# Side-chain requirements of a minibinder against a subtilisin inhibitor-like protein

The surface covered by the binder, on the subtilisin inhibitor-like protein of *Antricoccus suffuscus*, consisted of a few strand residues surrounded by loops. It offered a hydrophobic patch of methionine and isoleucine, several prolines and aspartates, and a stretch of backbone open to hydrogen bonding.

Target sequence: MYPTVHIDHFQSPSGNLACMIIDDGSAPSSVRCDVLSHTFTPPQEPPGGCGATGFGSSIALAPGVPARFICAGDTVADPSLPVLAYGTTSVVGTFSCDSKEDGIVCADLGSGHWFRIAKASYSLN

The 80-residue minibinder met this surface mainly through its fourth strand, with further contacts from its second and third strands, helix and loops.

Starting sequence: RLRFRVISDDEFRRYIRRFLRWARRYRRRHPGSSVRFYAYRARFRDDDGRSYIAFAFIVIDDDGNILFQKFFRFRFRRDR

Co-folded model of the target and the binder:
């Protein structure tokens, strides 16, 4: 459907979203996207919270399980990252991410679980 | 190109100690949780196919959900 590339670390055209895919056997597989500035209200922190780390700006998906917000000790954003242009898909291993004007949608192609992350909203599955 | 930090063995050991302290506090905040803590080496590629190496600290529960991530990027020898 969209033109497809195979980059595992990229940003949205505005630079407000950045994603990192791991699926090369070097570590447990995941896709994670961070949003730098958002207007949505994140879900409630898990019991016990994240401590000194942040919550509400990072969504991750591991194979076979639903997507969720995570506690993040960093950002995967970097202004020098390649841009995943609107209307382009990146596929790496079991994961795909679509870049759209209204956010990035990443999916685990094996399970069908997915998330969308954007400035104004998110969706988890 | 992406900017990376070169770290020493001492610097890496300091990161590990900080992560272990954080992990102990995490368990106190999440009593009864069954979680595993990983430090692993991950490889990433840019559009030109050049590679870089990072360490990642990850917390995963028994169901496979990722609860926490932190990546560190290192300066990397050119491998063209």
């Amino acid at each position: 459907m969209y033109p497809t590339v195979h980059i595992d670390h990229f940003q949205s055209p505005s630079g407000n979203l950045a994603c990192m895919i791991i699926d090369d056997g070097s570590a447990p597989s995941s896709v994670r996207c961070d949003v730098l500035s958002h207007t949505f209200t994140p879900p409630q922190e898990p019991p016990g919270g994240c401590g000194a780390t942040g919550f509400g700006s990072s969504i991750a998906l591991a194979p076979g399980v639903p997507a969720r917000f995570i506690c993040a000790g960093d950002t995967v954003a970097d202004p020098s990252l390649p841009v995943l242009a609107y209307g382009t898909t990146s596929v790496v291993g079991t994961f795909s991410c679509d870049s759209k004007e209204d956010g990035i949608v990443c999916a685990d192609l094996g399970s069908g679980h997915w998330f969308r992350i954007a400035k104004a909203s998110y969706s988890l599955n | 190109r992406l900017r990376f930090r070169v770290i020493s063995d001492d610097e890496f050991r300091r990161y590990i100690r900080r992560f272990l302290r954080w992990a102990r506090r995490y368990r106190r905040r999440h009593p009864g949780s069954s979680v595993r803590f990983y430090a692993y080496r991950a490889r990433f590629r840019d559009d030109d196919g050049r590679s870089y190496i990072a360490f990642a600290f990850i917390v995963i529960d028994d169901d496979g959900n990722i609860l926490f991530q932190k990546f560190f990027r290192f300066r990397f020898r050119r491998d063209r």

All structures were modelled, and every effect on binding was a prediction rather than a measurement. Each variant was made from, and compared with, the best design up to that point, called the working design.

## The hydrophobic patch and its surroundings

F71D was predicted to give a worse binder. On the binder's fourth strand, Phe71 had rested against target Met20, Ile22, Asp74 and Val76, with its backbone hydrogen-bonded to Asp74. The variant could not be placed reliably, plausibly because a carboxylate suited neither the hydrophobic patch nor its acidic neighbour.

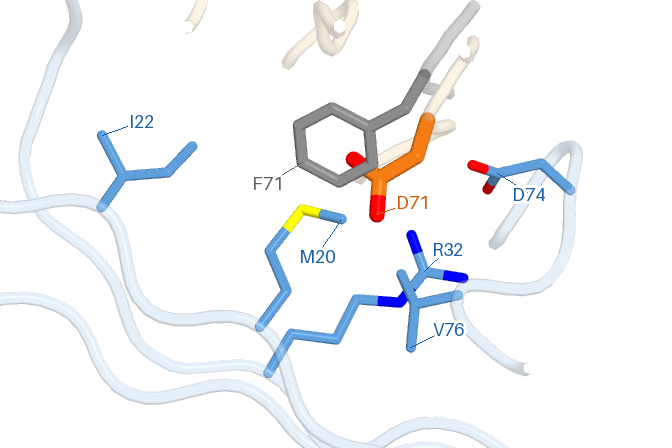
F71D laid onto the earlier pose near target Met20, Ile22 and Asp74, with the old side chain gray, the new orange and target residues blue. Each close-up shows one of several predicted models, with close polar atoms joined by dashes; a bond that most other predictions lack is treated as absent in the text.

In the Y52F, I60M and I66F mutant, computed binding was diminished. Binder Tyr52 had grazed target His9, binder Ile60 had met target Pro28, and the binder's loop residue Ile66 had lain against target Ser30 and Ala62. No dependable complex emerged, and the loss could not be assigned to one mutation.

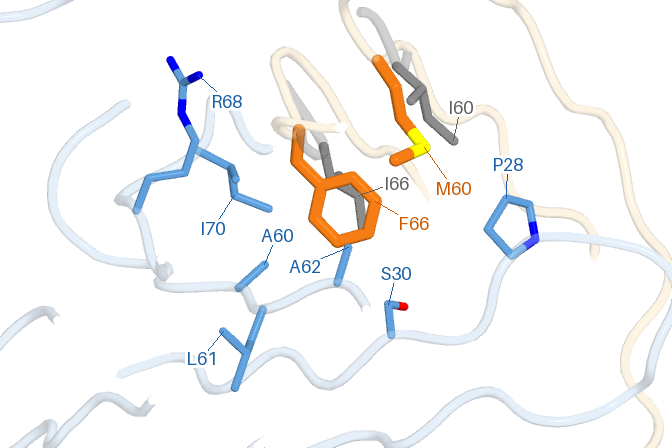
I66F and I60M near target Pro28, Ser30, Ala62 and Ile70.

## The second strand and the binder's loops

Of the working design and the D46L variant, the better predicted binder was the variant. Asp46, on the binder's second strand, had lacked a stable contact, whereas leucine settled against target Pro82, whose ring probably favoured a nonpolar partner. Binder Arg45 also gained backbone pairing and a salt bridge with target Asp8, and binder Tyr52 packed against target His9. D46L was retained.

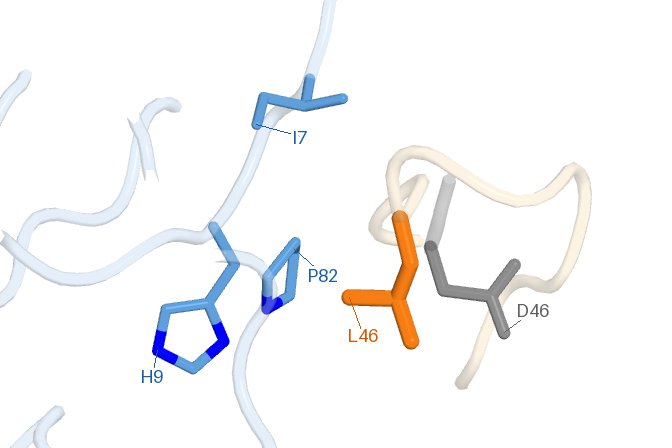
D46L beside target Ile7, His9 and Pro82.

According to the model, R1G, F4L and N65Y together likely enhanced binding. Binder positions 1 and 4 made no persistent contact before or after. In another binder loop, Asn65 had touched target Arg68, and tyrosine extended this contact to target Val65 and Pro66. The broader ring offered a plausible explanation, although it was not tested alone. All three mutations were carried forward.

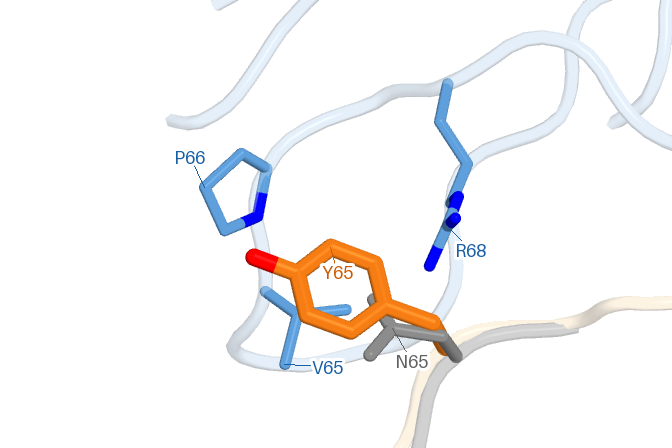
N65Y with target Val65, Pro66 and Arg68.

The binder bearing Y40R was expected to hold the target better than the working design. Its second-strand tyrosine had covered target Ile22, Ala27 and Pro28, of which arginine kept only Ala27. Binder Arg45 gained packing against target Asp8, while binder Phe71 lost packing against target Asp74. These contacts did not readily explain the gain. Y40R was retained.

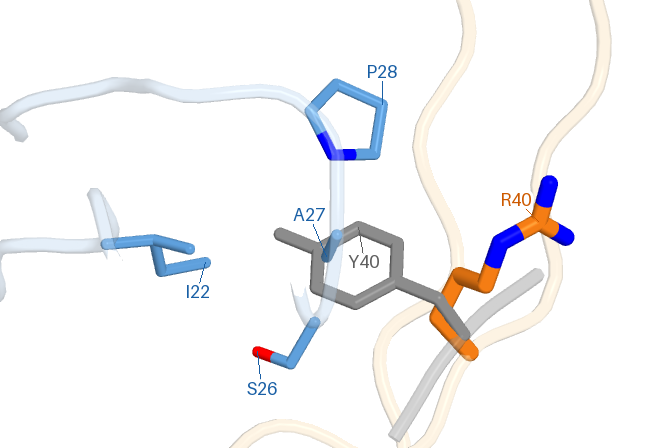
Y40R near target Ile22, Ala27 and Pro28.

## The paired strand and the face of the sheet

R41K with K70N was modelled as a probably neutral change and was not kept. Binder position 41 skimmed target Ser26 with either side chain. On the fourth strand, binder Asn70 preserved the lysine's hydrogen bond to the target's Gly73 backbone and added one to Asp74. Binder Phe68 and Gln69, however, lost contacts with target Gly73, perhaps offsetting this addition.

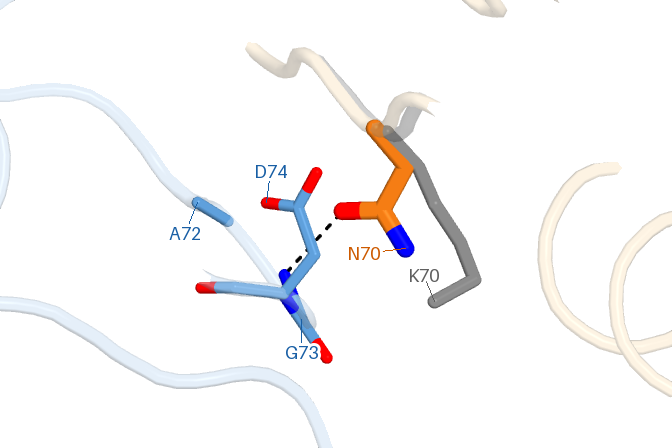
K70N alongside target Ala72, Gly73 and Asp74.

In the A54I mutant, predicted binding was greatly diminished. Ala54, on the binder's third strand, had made no stable contact. Isoleucine reached target Met20 and further contacts appeared elsewhere, but binder Arg45 lost its backbone hydrogen bonds and packing with target Asp8. The added bulk may have shifted the sheet away from that pairing.

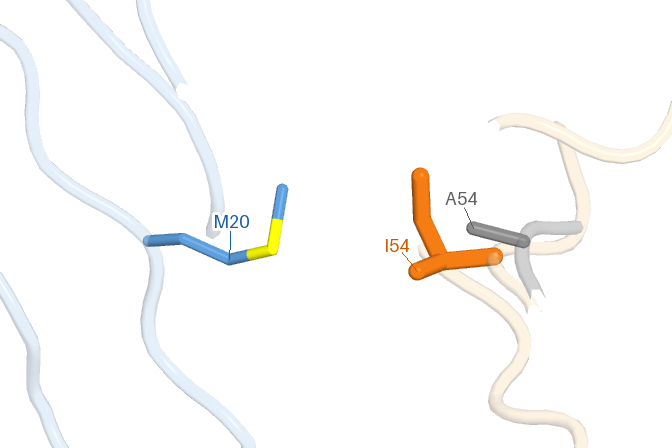
A54I and target Met20.

Between the working design and the L67W variant, neither was predicted to bind better, and leucine stayed. This fourth-strand binder position paired with target Cys71 through the backbone in both cases, which presumably left room for a different side chain.

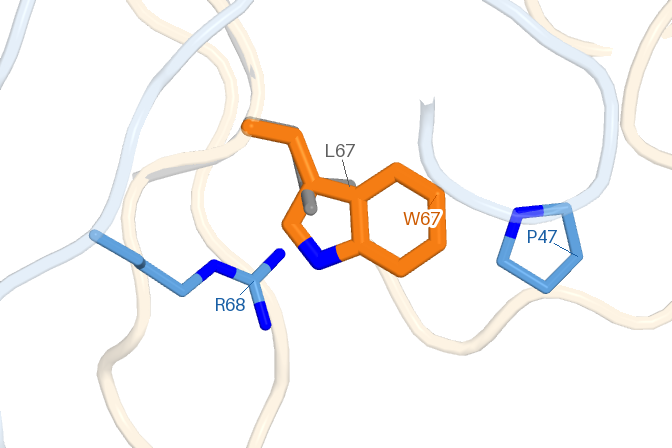
L67W near target Pro47 and Arg68.

The model indicated that G1N, R45Y and Q69Y together likely weakened binding severely, leaving no credible placement. Binder Gly1 had only brushed target Ser80, but binder Arg45 had formed the salt bridge with target Asp8. Binder Gln69 had hydrogen-bonded to target Ser30, packed against Ile70 and paired with the backbone of Cys71 and Gly73. Either tyrosine could have disrupted a polar anchor, but their effects were not separated.

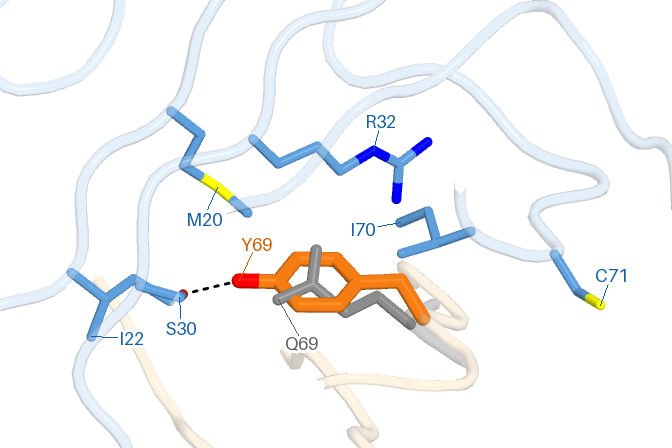
Q69Y among target Ser30, Arg32, Ile70 and Cys71.

The binder carrying Y38H and F71V was expected to adhere less well than the working design. Its second-strand position 38 still met target Pro28. Binder Val71 kept target Met20 and the backbone bond to Asp74 but no longer reached Ile22 or Val76, and new contacts elsewhere apparently did not compensate. Together with F71D, this suggested that the patch needed a large hydrophobic residue, although Y38H may have contributed.

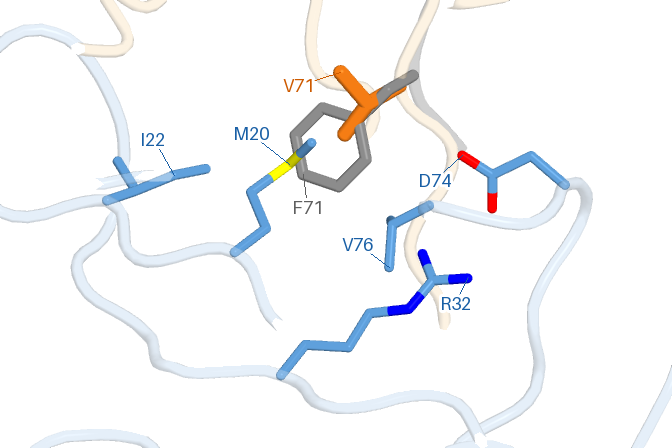
F71V with target Met20, Ile22, Asp74 and Val76.

R43N was probably neutral for computed binding and was not adopted. On the binder's second strand, arginine had only grazed target Asp8, Asp24 and Ser26, and asparagine grazed Asp8 alone, consistent with a peripheral position.

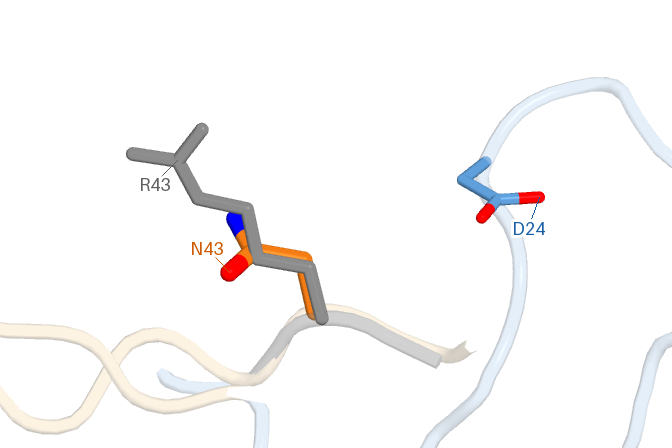
R43N and target Asp24.

In the Q69R mutant, modelled binding fell sharply, and no reliable complex was obtained. The binder's glutamine had engaged target Ser30 and Ile70 from the middle of the paired strand. Arginine, like tyrosine earlier, may have been too large there, and its charge may also have been unfavourable near target Arg32.

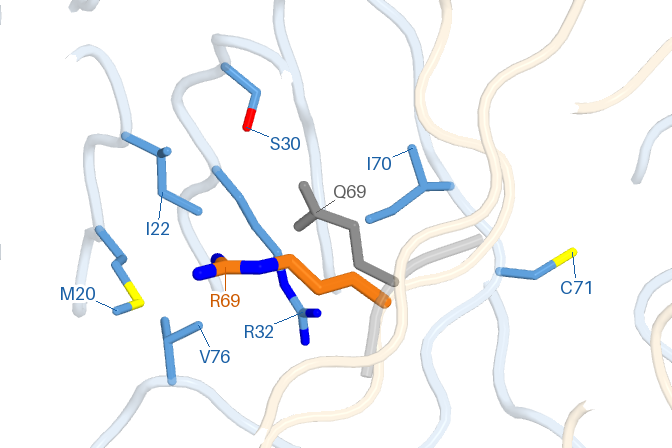
Q69R among target Met20, Ser30, Arg32 and Ile70.

## The helix, chain ends and adjoining strands

Of the working design and the variant with L2P and F68Y, the predictions preferred the variant. Binder Leu2 had contacted target Asp78, Ser80 and Leu81, which proline only brushed. On the fourth strand, binder Tyr68 kept the phenylalanine's contacts with target Thr53, Cys71 and Gly73. Meanwhile, Trp22 in the binder's helix gained hydrogen bonds to target Thr53 and the Cys50 backbone, and packed against Cys71. The benefit may thus have been indirect, and neither mutation could be credited alone. Both were retained.

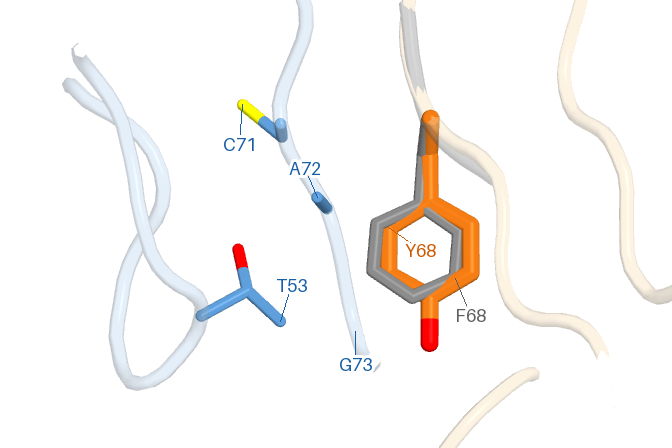
F68Y beside target Thr53, Cys71 and Gly73.

Judging from the model, H30R, F44I and I58Q together likely left binding unchanged, and they were not kept. Binder loop position 30 exchanged a hydrogen bond to target Pro47 for packing against Pro47 and Gly48. Binder Ile44 kept target Asp8 and Met20 while trading Ile22 for His9, and binder position 58 remained marginal. Gains elsewhere, including a salt bridge from binder Arg40 to target Asp24, may have balanced the losses.

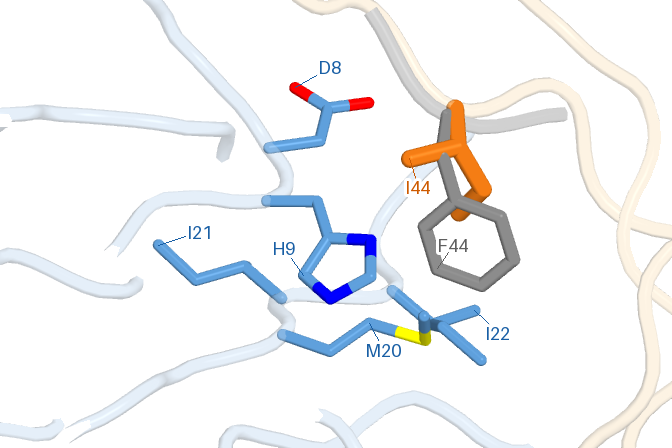
F44I with target Asp8, His9, Met20 and Ile22.

The binder bearing P2H and Y52N was predicted to hold the target far less well than the working design. Binder His2 gained packing against target Asp78 and Pro79. On the third strand, binder Tyr52 had both packed against and hydrogen-bonded to target His9, and the shorter asparagine did neither. That loss seemed the likelier cause, although it was not isolated.

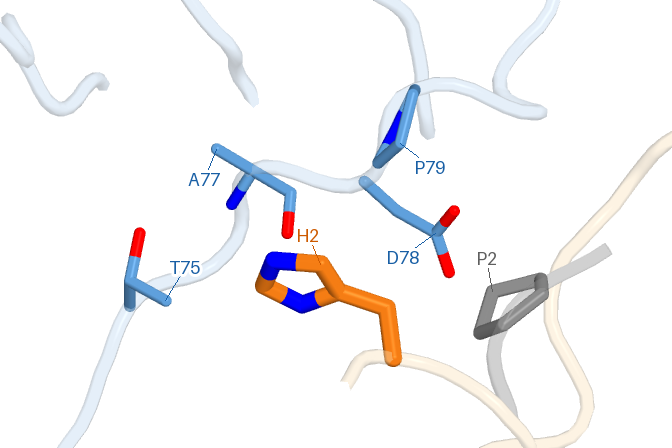
P2H near target Asp78 and Pro79, with the old binder laid onto the new pose.

K70Q probably made a worse binder, by prediction. Glutamine still lay against target Gly73 and Asp74 but lacked the lysine's hydrogen bond to the Gly73 backbone. Because asparagine had kept this bond in a neutral variant, hydrogen bonding appeared to matter more here than positive charge.

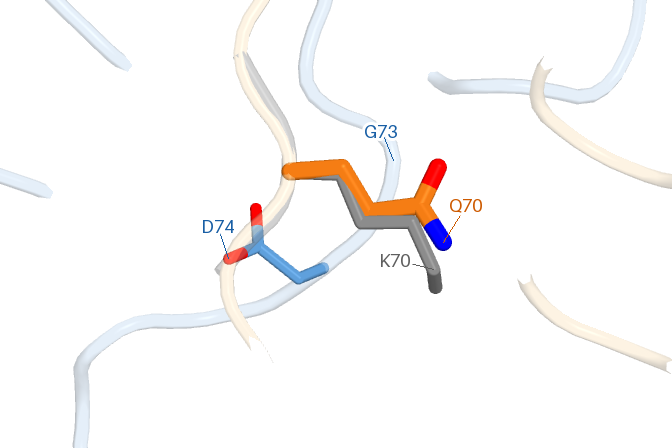
K70Q alongside target Gly73 and Asp74.

In the R77Y mutant, computed binding was reduced. This binder loop position made no lasting contact with either side chain, so direct contacts did not explain the result.

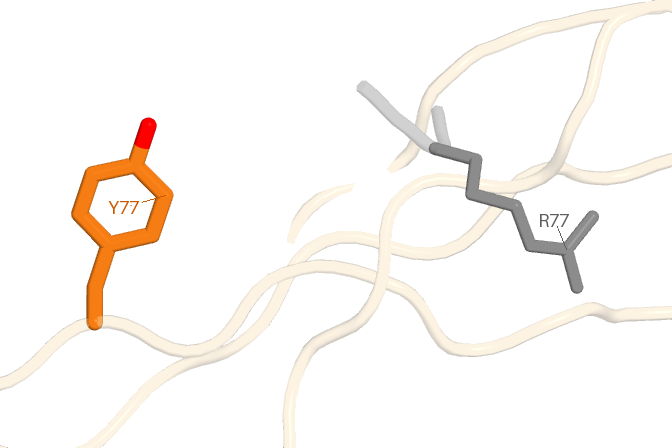
R77Y, with the old binder laid onto the new pose and no target residue near enough to draw.

Between the working design and the variant with R3L and L67Y, the better predicted binder was the working design. Binder position 3 traded a backbone hydrogen bond to target Asp78 for packing against Asp78 and Leu81. Binder Tyr67 kept its pairing with target Cys71 and also reached Pro46 and Gly49. However, binder Trp22 lost its hydrogen bonds to target Cys50 and Thr53, and binder Gly1 its bond to target Ser80, so the new contacts may have displaced more useful ones.

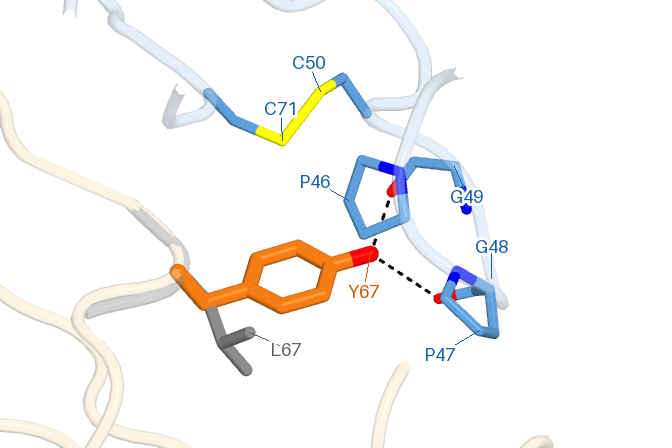
L67Y near target Pro46, Gly49, Cys50 and Cys71.

## The interface as a whole

The best design overall carried R1G, L2P, F4L, Y40R, D46L, N65Y and F68Y. It was predicted to bind far better than the starting design, with a confidently modelled interface.

Final sequence: GPRLRVISDDEFRRYIRRFLRWARRYRRRHPGSSVRFYARRARFRLDDGRSYIAFAFIVIDDDGYILYQKFFRFRFRRDR

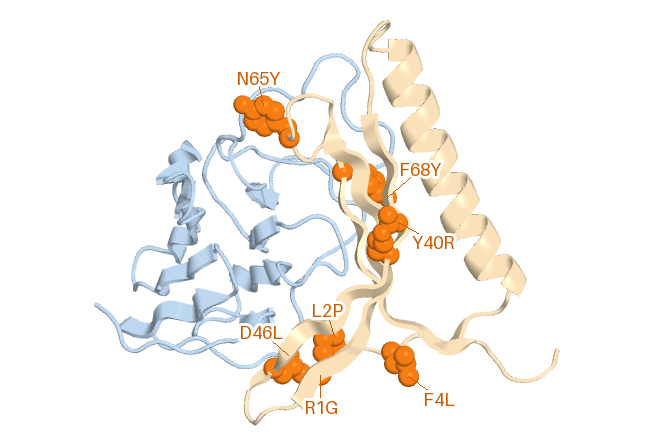
The final complex, with the target pale blue, the binder pale orange and side chains that differ from the start as orange spheres.

The predictions favoured a binder whose residues 67 to 71 ran as a strand along target Cys71 to Asp74. That strand did best with an aromatic residue at 68, glutamine at 69, a hydrogen-bond donor reaching target Gly73 at 70, and phenylalanine at 71 over target Met20 and Ile22. Around it, the preferred designs placed binder Leu46 on target Pro82 and arginine at binder position 40. With less direct evidence, they also set binder Arg45 against target Asp8, binder Tyr52 against target His9, binder Tyr65 on target Val65 and Pro66, and binder Trp22 beside target Thr53.

The predictions argued against small or acidic residues at binder position 71, bulky replacements at 69, isoleucine in place of alanine at 54, glutamine at 70 and tyrosine at 77. They also cautioned against adding packing at the expense of established hydrogen bonds.